# Mutating a nanobody against nucleoside 2-deoxyribosyltransferase

The target is a nucleoside 2-deoxyribosyltransferase from the FCB group.

Target sequence: MEYAYAEGVHWRKDIESWLKTHLGHETFNPNDESDKFFKNHYPNVNFREIKNHNIKLYKEIAEKLVEIDTNEIAKNSDYVICYWDDGAAKGAGTKGEITMAKYFNKPVYLVTSHSFSSIPGWVIGCATHIFNNFDELKNFLLNTYKK

Starting nanobody: QVQLVESGGGPVEAGGSLRLSCAASGRTSGTKAMAWFRQAPGKEREFLSVLYPGPGKASIADSVKGRFTMSRDPAKITVYLQMNGLKPEDTAVYYCAAGILVSYSGGRTEFFAADWGQGTQVTVSS

Structure prediction before any mutation:
Amino acid sequence: MEYAYAEGVHWRKDIESWLKTHLGHETFNPNDESDKFFKNHYPNVNFREIKNHNIKLYKEIAEKLVEIDTNEIAKNSDYVICYWDDGAAKGAGTKGEITMAKYFNKPVYLVTSHSFSSIPGWVIGCATHIFNNFDELKNFLLNTYKK
Amino acid sequence: QVQLVESGGGPVEAGGSLRLSCAASGRTSGTKAMAWFRQAPGKEREFLSVLYPGPGKASIADSVKGRFTMSRDPAKITVYLQMNGLKPEDTAVYYCAAGILVSYSGGRTEFFAADWGQGTQVTVSS
């Protein structure tokens, strides 16, 4: 039970390694990039804590994080991989990321074990290709991008 | 919403060639899969090919592999179906579609059309 959310985090590390190994593709990983951002620019700030008592600083940091993420999608990405799980369904970030990808004409490769009927219509509208598991995604990427 | 307009159909003799075009308008050229289908009289609509988004690789149905190829122009707003070695059984209305791909465990992939063109008639005489 307590490992379901960590499994969502693990998918980025696993696919990042696989992409580099099999296709030579580099990745933007939002979790790693936000860790670097905090280490470099706000090393002594507890971002979650200041939401309650320093809203000005919280908003300043949140704006910079959004700008980094959206610029990477818009300017530096050839495609987006999205894992749609229960955590993604509850968060705003994933929905925002795939909407930006759609708007900038970036393919959105959506991986989910959820049934098609349980995926929100907006998310389906952003998706380019839906995969039931990562093995199907990997097979597609090899056939599409490997020469 | 994507508007799709097919062209290039018409009469052709057996063994001949045609190139069908599908012009897409709207915001489709990087984010939707594009596909060709055909429907012969009295038959169900048949999948022929799909061009995956991104680098533009195509998948071709076994029934026409080796004779038909699918491609996209550099601007990614027009897709083509090159049909060679045409046979009377290729007579059908040919449809362009835009939509989404779903890949299931076990390797099966389905195309779900969201938008269809009006179709273009191909008639192959013997």
């Amino acid at each position: 039970m307590e490992y379901a959310y960590a499994e969502g985090v693990h998918w980025r590390k696993d696919i990042e390694s696989w992409l580099k190994t099999h296709l030579g593709h580099e990745t933007f990983n939002p979790n790693d990039e936000s860790d670097k951002f905090f280490k470099n620019h706000y090393p002594n700030v507890n971002f979650r804590e200041i939401k309650n008592h320093n809203i000005k600083l919280y908003k300043e940091i949140a704006e910079k994080l959004v700008e980094i993420d959206t610029n990477e999608i818009a300017k530096n990405s050839d495609y987006v991989i999205c894992y749609w799980d229960d955590g993604a369904a509850k968060g705003a970030g994933t929905k925002g990321e795939i909407t930006m990808a759609k708007y900038f004409n970036k393919p959105v490769y959506l991986v989910t074990s959820h049934s098609f009927s349980s995926i929100p219509g907006w998310v389906i509208g952003c998706a380019t290709h839906i995969f039931n598991n990562f093995d199907e995604l990997k097979n597609f990427l090899l056939n599409t991008y490997k020469k | 919403q994507v508007q799709l307009v097919e062209s290039g159909g018409g009469p052709v003799e057996a063994g001949g060639s045609l190139r069908l075009s599908c012009a897409a308008s709207g915001r489709t050229s990087g984010t939707k899969a594009m596909a060709w289908f055909r429907q012969a009289p009295g038959k169900e609509r048949e999948f022929l090919s799909v061009l995956y988004p991104g680098p533009g690789k195509a998948s071709i149905a076994d029934s026409v592999k080796g004779r038909f190829t699918m491609s996209r122009d550099p601007a990614k707003i027009t897709v083509y179906l090159q049909m060679n070695g045409l046979k009377p059984e290729d007579t059908a209305v040919y449809y362009c579609a835009a939509g989404i791909l779903v890949s299931y465990s076990g390797g099966r992939t389905e195309f779900f059309a969201a938008d269809w063109g009006q179709g273009t008639q191909v008639t192959v005489s013997s």

All structures and binding changes here come from computational predictions of each variant's interface, not from measurements.

## Arginine 27 to asparagine

Problem: The starting nanobody is our first reference, the design to beat. Its CDR1 Arg27 lies against target Tyr103 and hydrogen-bonds to that residue's backbone. Can asparagine substitute?

Solution: Predicted binding is weaker, with no reliable pose. Asparagine may be too short to reach.

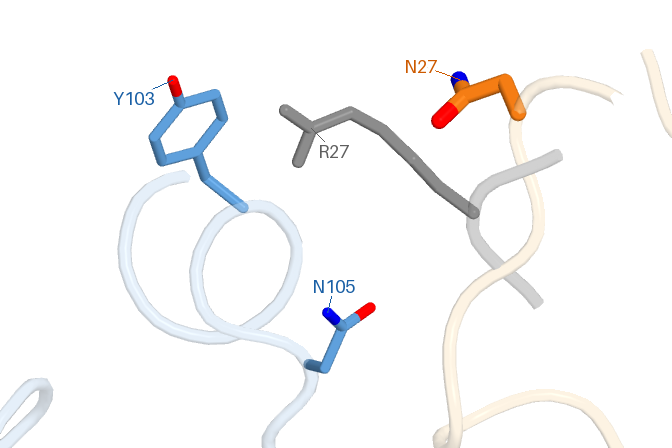
Arginine 27 (gray) to asparagine (orange), overlaid on the reference pose, with target Tyr103 and Asn105 (blue). Only one of the repeated predictions is pictured each time, with dashes for its possible hydrogen bonds; the description keeps to bonds found in a majority of the models.

## Serine 103 to tryptophan

Problem: In CDR3, Ser103 pairs its backbone with target Ile130 and Asn132, hydrogen-bonds to His129 and touches Phe131. What does tryptophan do here?

Solution: The predicted effect is strongly negative, and the nanobody's placement becomes uncertain. The closely paired backbones probably leave no room for a large ring.

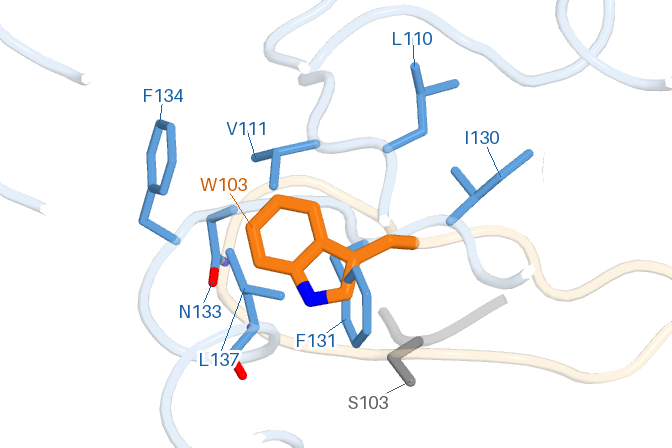
Serine 103 to tryptophan, overlaid on the reference pose, near target Ile130 and Phe131.

## Glycine 30 to serine, lysine 57 to leucine

Problem: Binder Gly30 grazes target Asn105, while binder Lys57 touches target Asn143 and hydrogen-bonds to its backbone. How do serine and leucine fare?

Solution: The pair is expected to reduce affinity. No dependable pose emerges. Leucine's side chain cannot hydrogen-bond, but either mutation could be responsible.

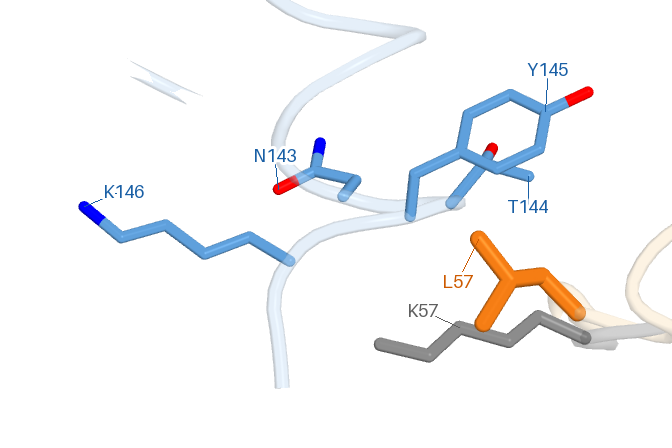
Lysine 57 to leucine, overlaid on the reference pose, near target Asn143 and Thr144.

## Glycine 107 to leucine

Problem: The backbone of binder Gly107 hydrogen-bonds to target Glu136. What happens when it carries leucine's side chain?

Solution: Predicted binding weakens, and the contacts are uncertain. The loop may need glycine's small size or flexibility.

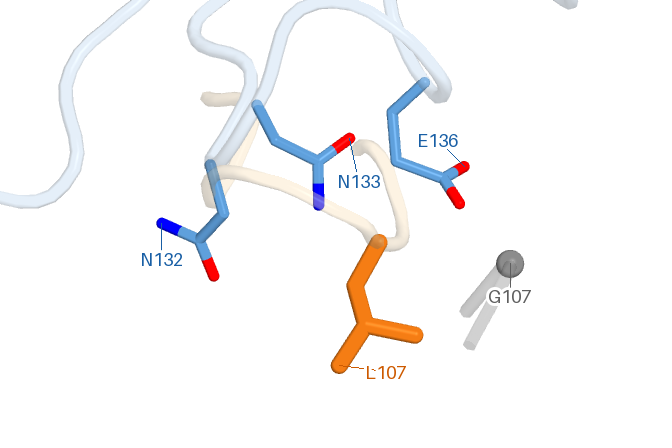
Glycine 107 to leucine, overlaid on the reference pose, near target Asn133 and Glu136.

## Valine 102 to tyrosine

Problem: CDR3's Val102 rests against target Phe116 and Ile130. How does the larger tyrosine compare?

Solution: Predicted binding is stronger, and this design becomes the reference. Tyr102 keeps both contacts and also touches and hydrogen-bonds to target Asn132. An aromatic ring with a hydroxyl seems to suit this hydrophobic patch and its polar rim.

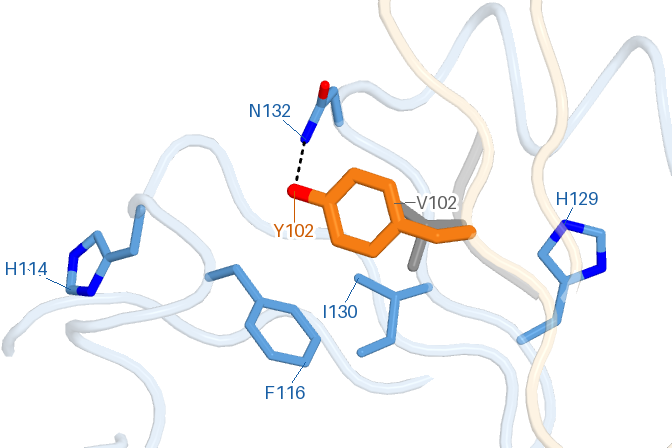
Valine 102 to tyrosine, with target Phe116, Ile130 and Asn132.

## Lysine 32 to arginine, glycine 54 to proline

Problem: CDR1's Lys32 brushes target Lys102, and CDR2's Gly54 skims target Pro107, Tyr109 and Tyr145. Do arginine and proline change anything?

Solution: The predicted effect is positive, and both join the reference. Arg32 has no stable partner, and Pro54 only grazes target Pro107. Elsewhere, binder Ile100 reaches target Phe116 and binder Tyr102 hydrogen-bonds to target His114's backbone, while binder Lys57 loses its bond. Proline may stiffen CDR2, though neither mutation is tested alone.

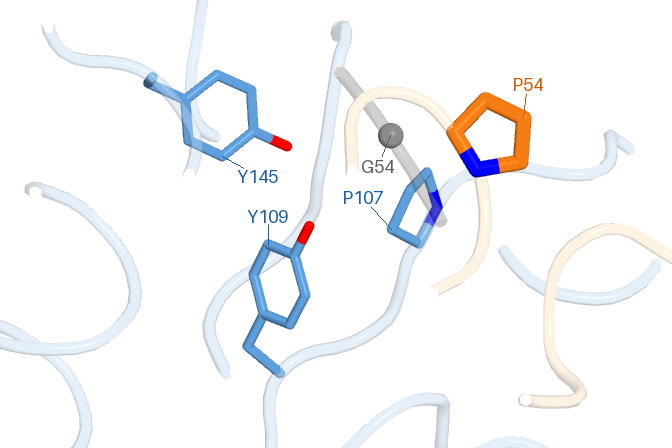
Glycine 54 to proline, with target Pro107, Tyr109 and Tyr145.

## Tyrosine 52 to phenylalanine

Problem: CDR2's Tyr52 sits against target His129 and Phe140. Phenylalanine lacks its hydroxyl. Does that matter?

Solution: Predicted binding is essentially unchanged, and the reference keeps tyrosine. Phenylalanine makes the same contacts, suggesting that the ring does the work.

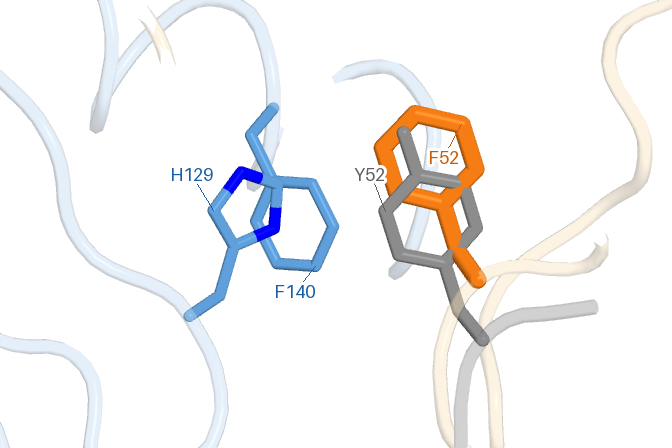
Tyrosine 52 to phenylalanine, with target His129 and Phe140.

## Tyrosine 104 to leucine

Problem: CDR3's Tyr104 makes only glancing contact with target Asn132 and Glu136. What follows if leucine replaces it?

Solution: Predicted binding is much weaker. Leu104 settles against target Asn132, but binder Thr31 and Gly107 lose their hydrogen bonds to target Lys102 and Glu136. Tyrosine may support the loop's shape.

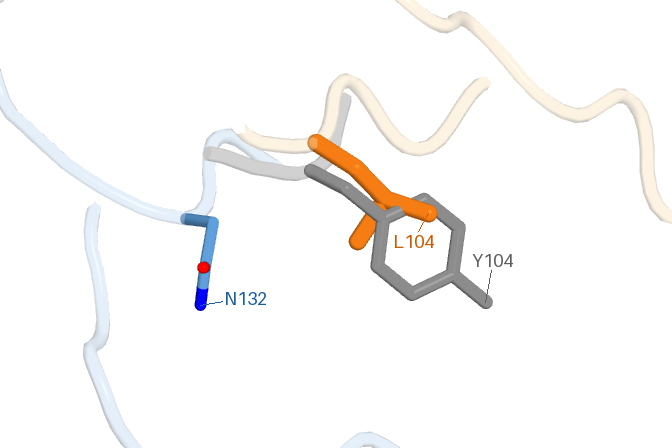
Tyrosine 104 to leucine, with target Asn132.

## Serine 29 to phenylalanine, proline 55 to glycine

Problem: Binder Ser29 hydrogen-bonds to target Lys102, and binder Pro55 leans on target Thr144 and Tyr145. What do phenylalanine and glycine bring?

Solution: Together they are expected to enhance affinity, and both enter the reference. Neither contacts the target consistently. Binder Thr31 and Pro54 now rest on target Pro107, and binder Lys57 regains its hydrogen bond while Thr31 loses its bond to target Lys102. The loops may reseat, but neither mutation can be credited separately.

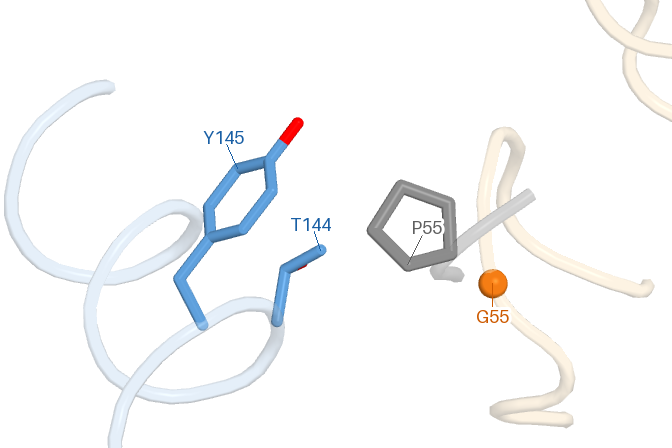
Proline 55 to glycine, with target Thr144 and Tyr145.

## Threonine 31 to isoleucine, serine 103 to arginine

Problem: Binder Thr31 touches target Asn105 and Pro107, while binder Ser103 lies along target His129 through Asn132. How do isoleucine and arginine compare?

Solution: Predicted affinity falls sharply, leaving no trustworthy pose. Arginine may crowd the paired backbones, as suggested for tryptophan. Isoleucine's share is unknown.

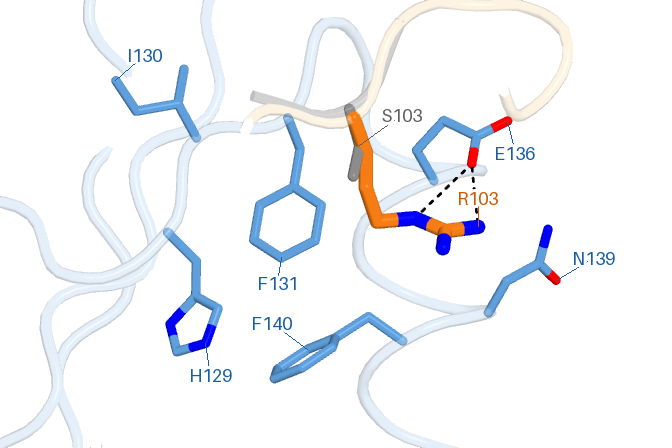
Serine 103 to arginine, with target His129, Phe131 and Glu136.

## Proline 53 to leucine, glycine 107 to serine

Problem: Binder Pro53 rests on target Thr128, and binder Gly107 hydrogen-bonds to target Glu136. What do leucine and serine do?

Solution: The predicted effect is strongly negative, with the binding geometry unresolved. Replacing either proline or glycine could distort a loop.

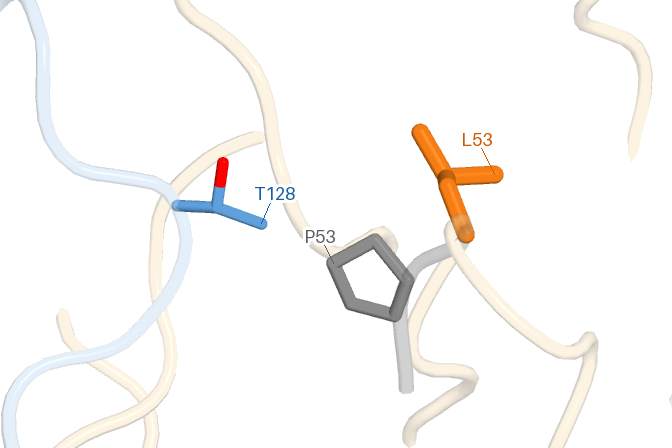
Proline 53 to leucine, overlaid on the reference pose, near target Thr128.

## Serine 105 to lysine

Problem: Binder Ser105 hydrogen-bonds to target Asn133 and, through its own backbone, to Asn132. With the target's acidic Glu136 nearby, how does lysine fare?

Solution: It is expected to reduce affinity greatly. Lys105 merely brushes these residues, and both bonds disappear. CDR1's Arg27 and Thr28 lose contacts too, although Thr31 regains its bond to target Lys102. A short polar side chain apparently fits better than a long charged one.

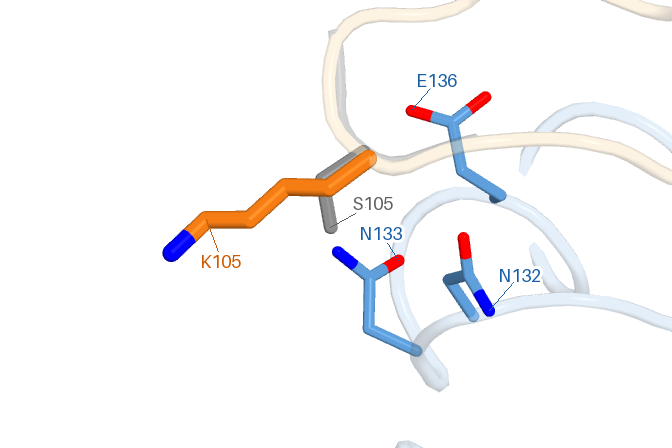
Serine 105 to lysine, with target Asn132, Asn133 and Glu136.

## Threonine 109 to tyrosine, phenylalanine 112 to leucine

Problem: In CDR3, Thr109 just reaches target His129, and Phe112 lies against target Phe116. What comes of adding a ring at 109 and removing one at 112?

Solution: Predicted binding is far weaker. Tyr109 finds no lasting contact, while Leu112 still touches target Phe116. Binder Arg27, Thr31 and Ile100 lose packing, which suggests a wider shift that the local contacts do not explain.

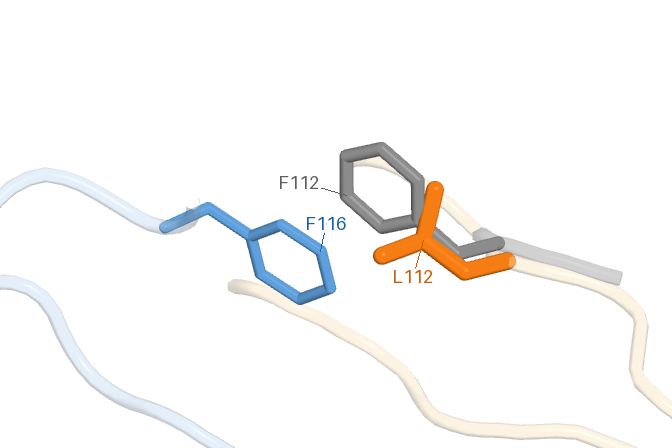
Phenylalanine 112 to leucine, with target Phe116.

## Leucine 101 to serine, serine 103 to leucine

Problem: Binder Leu101 and Ser103 both contact target His129 and pair with the backbone of target Ile130. Can they trade side chains?

Solution: The swap has a large negative predicted effect and yields no convincing pose. It plausibly removes packing at 101 and crowds 103.

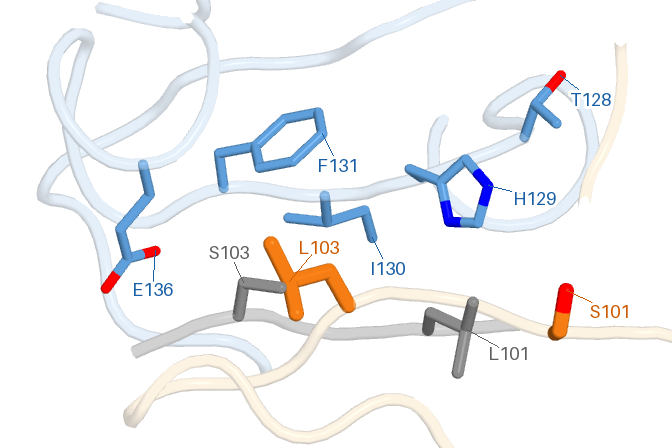
Leucine 101 to serine and serine 103 to leucine, with target His129, Ile130 and Phe131.

## Arginine 32 to lysine, proline 54 to glycine

Problem: Binder Arg32 sits near the like charge of target Lys102, and binder Pro54 rests on target Pro107. What if both revert to their starting residues?

Solution: Predicted binding is much weaker. Lys32 has no regular partner, Gly54 only skims target Tyr109 and Thr144, and binder Thr28, Thr31 and Ile100 lose contacts. With glycine now at 55, losing proline may leave CDR2 too flexible, though position 32 could contribute.

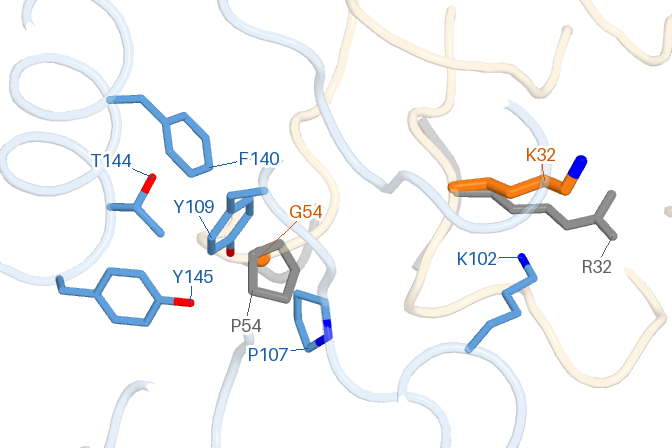
Arginine 32 to lysine and proline 54 to glycine, with target Lys102, Pro107 and Tyr109.

## Isoleucine 100 to valine, serine 103 to lysine

Problem: Binder Ile100 nestles among target Phe116, Ala127, Thr128 and Ile130, and binder Ser103 follows target His129 through Asn132. What if the first shrinks to valine and the second grows to lysine?

Solution: Expected affinity drops steeply, and the nanobody cannot be placed reliably. Bulk at 103 is again a likely cause, although valine may also sacrifice packing.

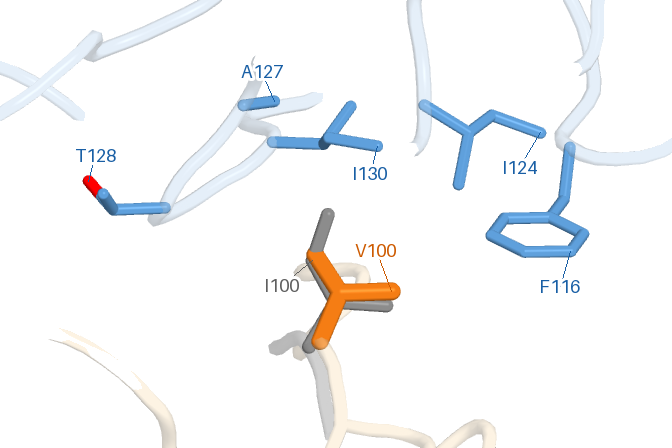
Isoleucine 100 to valine, with target Phe116, Ala127, Thr128 and Ile130.

## What this target wants

The best design carries serine 29 to phenylalanine, lysine 32 to arginine, glycine 54 to proline, proline 55 to glycine and valine 102 to tyrosine. Its interface is confidently modelled, and its predicted binding is far stronger than the starting nanobody's.

Final sequence: QVQLVESGGGPVEAGGSLRLSCAASGRTFGTRAMAWFRQAPGKEREFLSVLYPPGGKASIADSVKGRFTMSRDPAKITVYLQMNGLKPEDTAVYYCAAGILYSYSGGRTEFFAADWGQGTQVTVSS

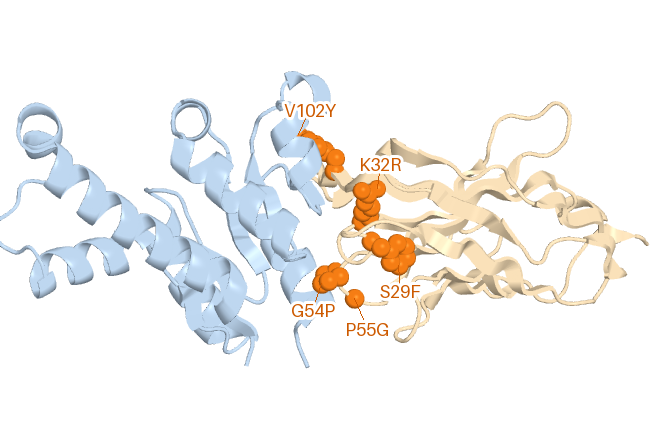
The final complex, with the target pale blue, the binder pale orange and mutated side chains as orange spheres.

The predictions favor a CDR3 that pairs its backbone with target Ile130 and Asn132. Hydrophobic Ile100 and Leu101 supply the binder's packing, and Tyr102 adds both a ring and hydrogen bonds. Small residues are preferred at binder positions 103, 105 and 107: serine, serine and glycine. In CDR2, the predictions favor an aromatic ring at 52 followed by proline, proline and glycine, though the evidence for those three comes from paired mutations.

They argue against bulk at binder positions 103 and 107, lysine at 105, shortening Arg27 to asparagine, and exchanging Tyr104 for leucine, however little that tyrosine touches the target.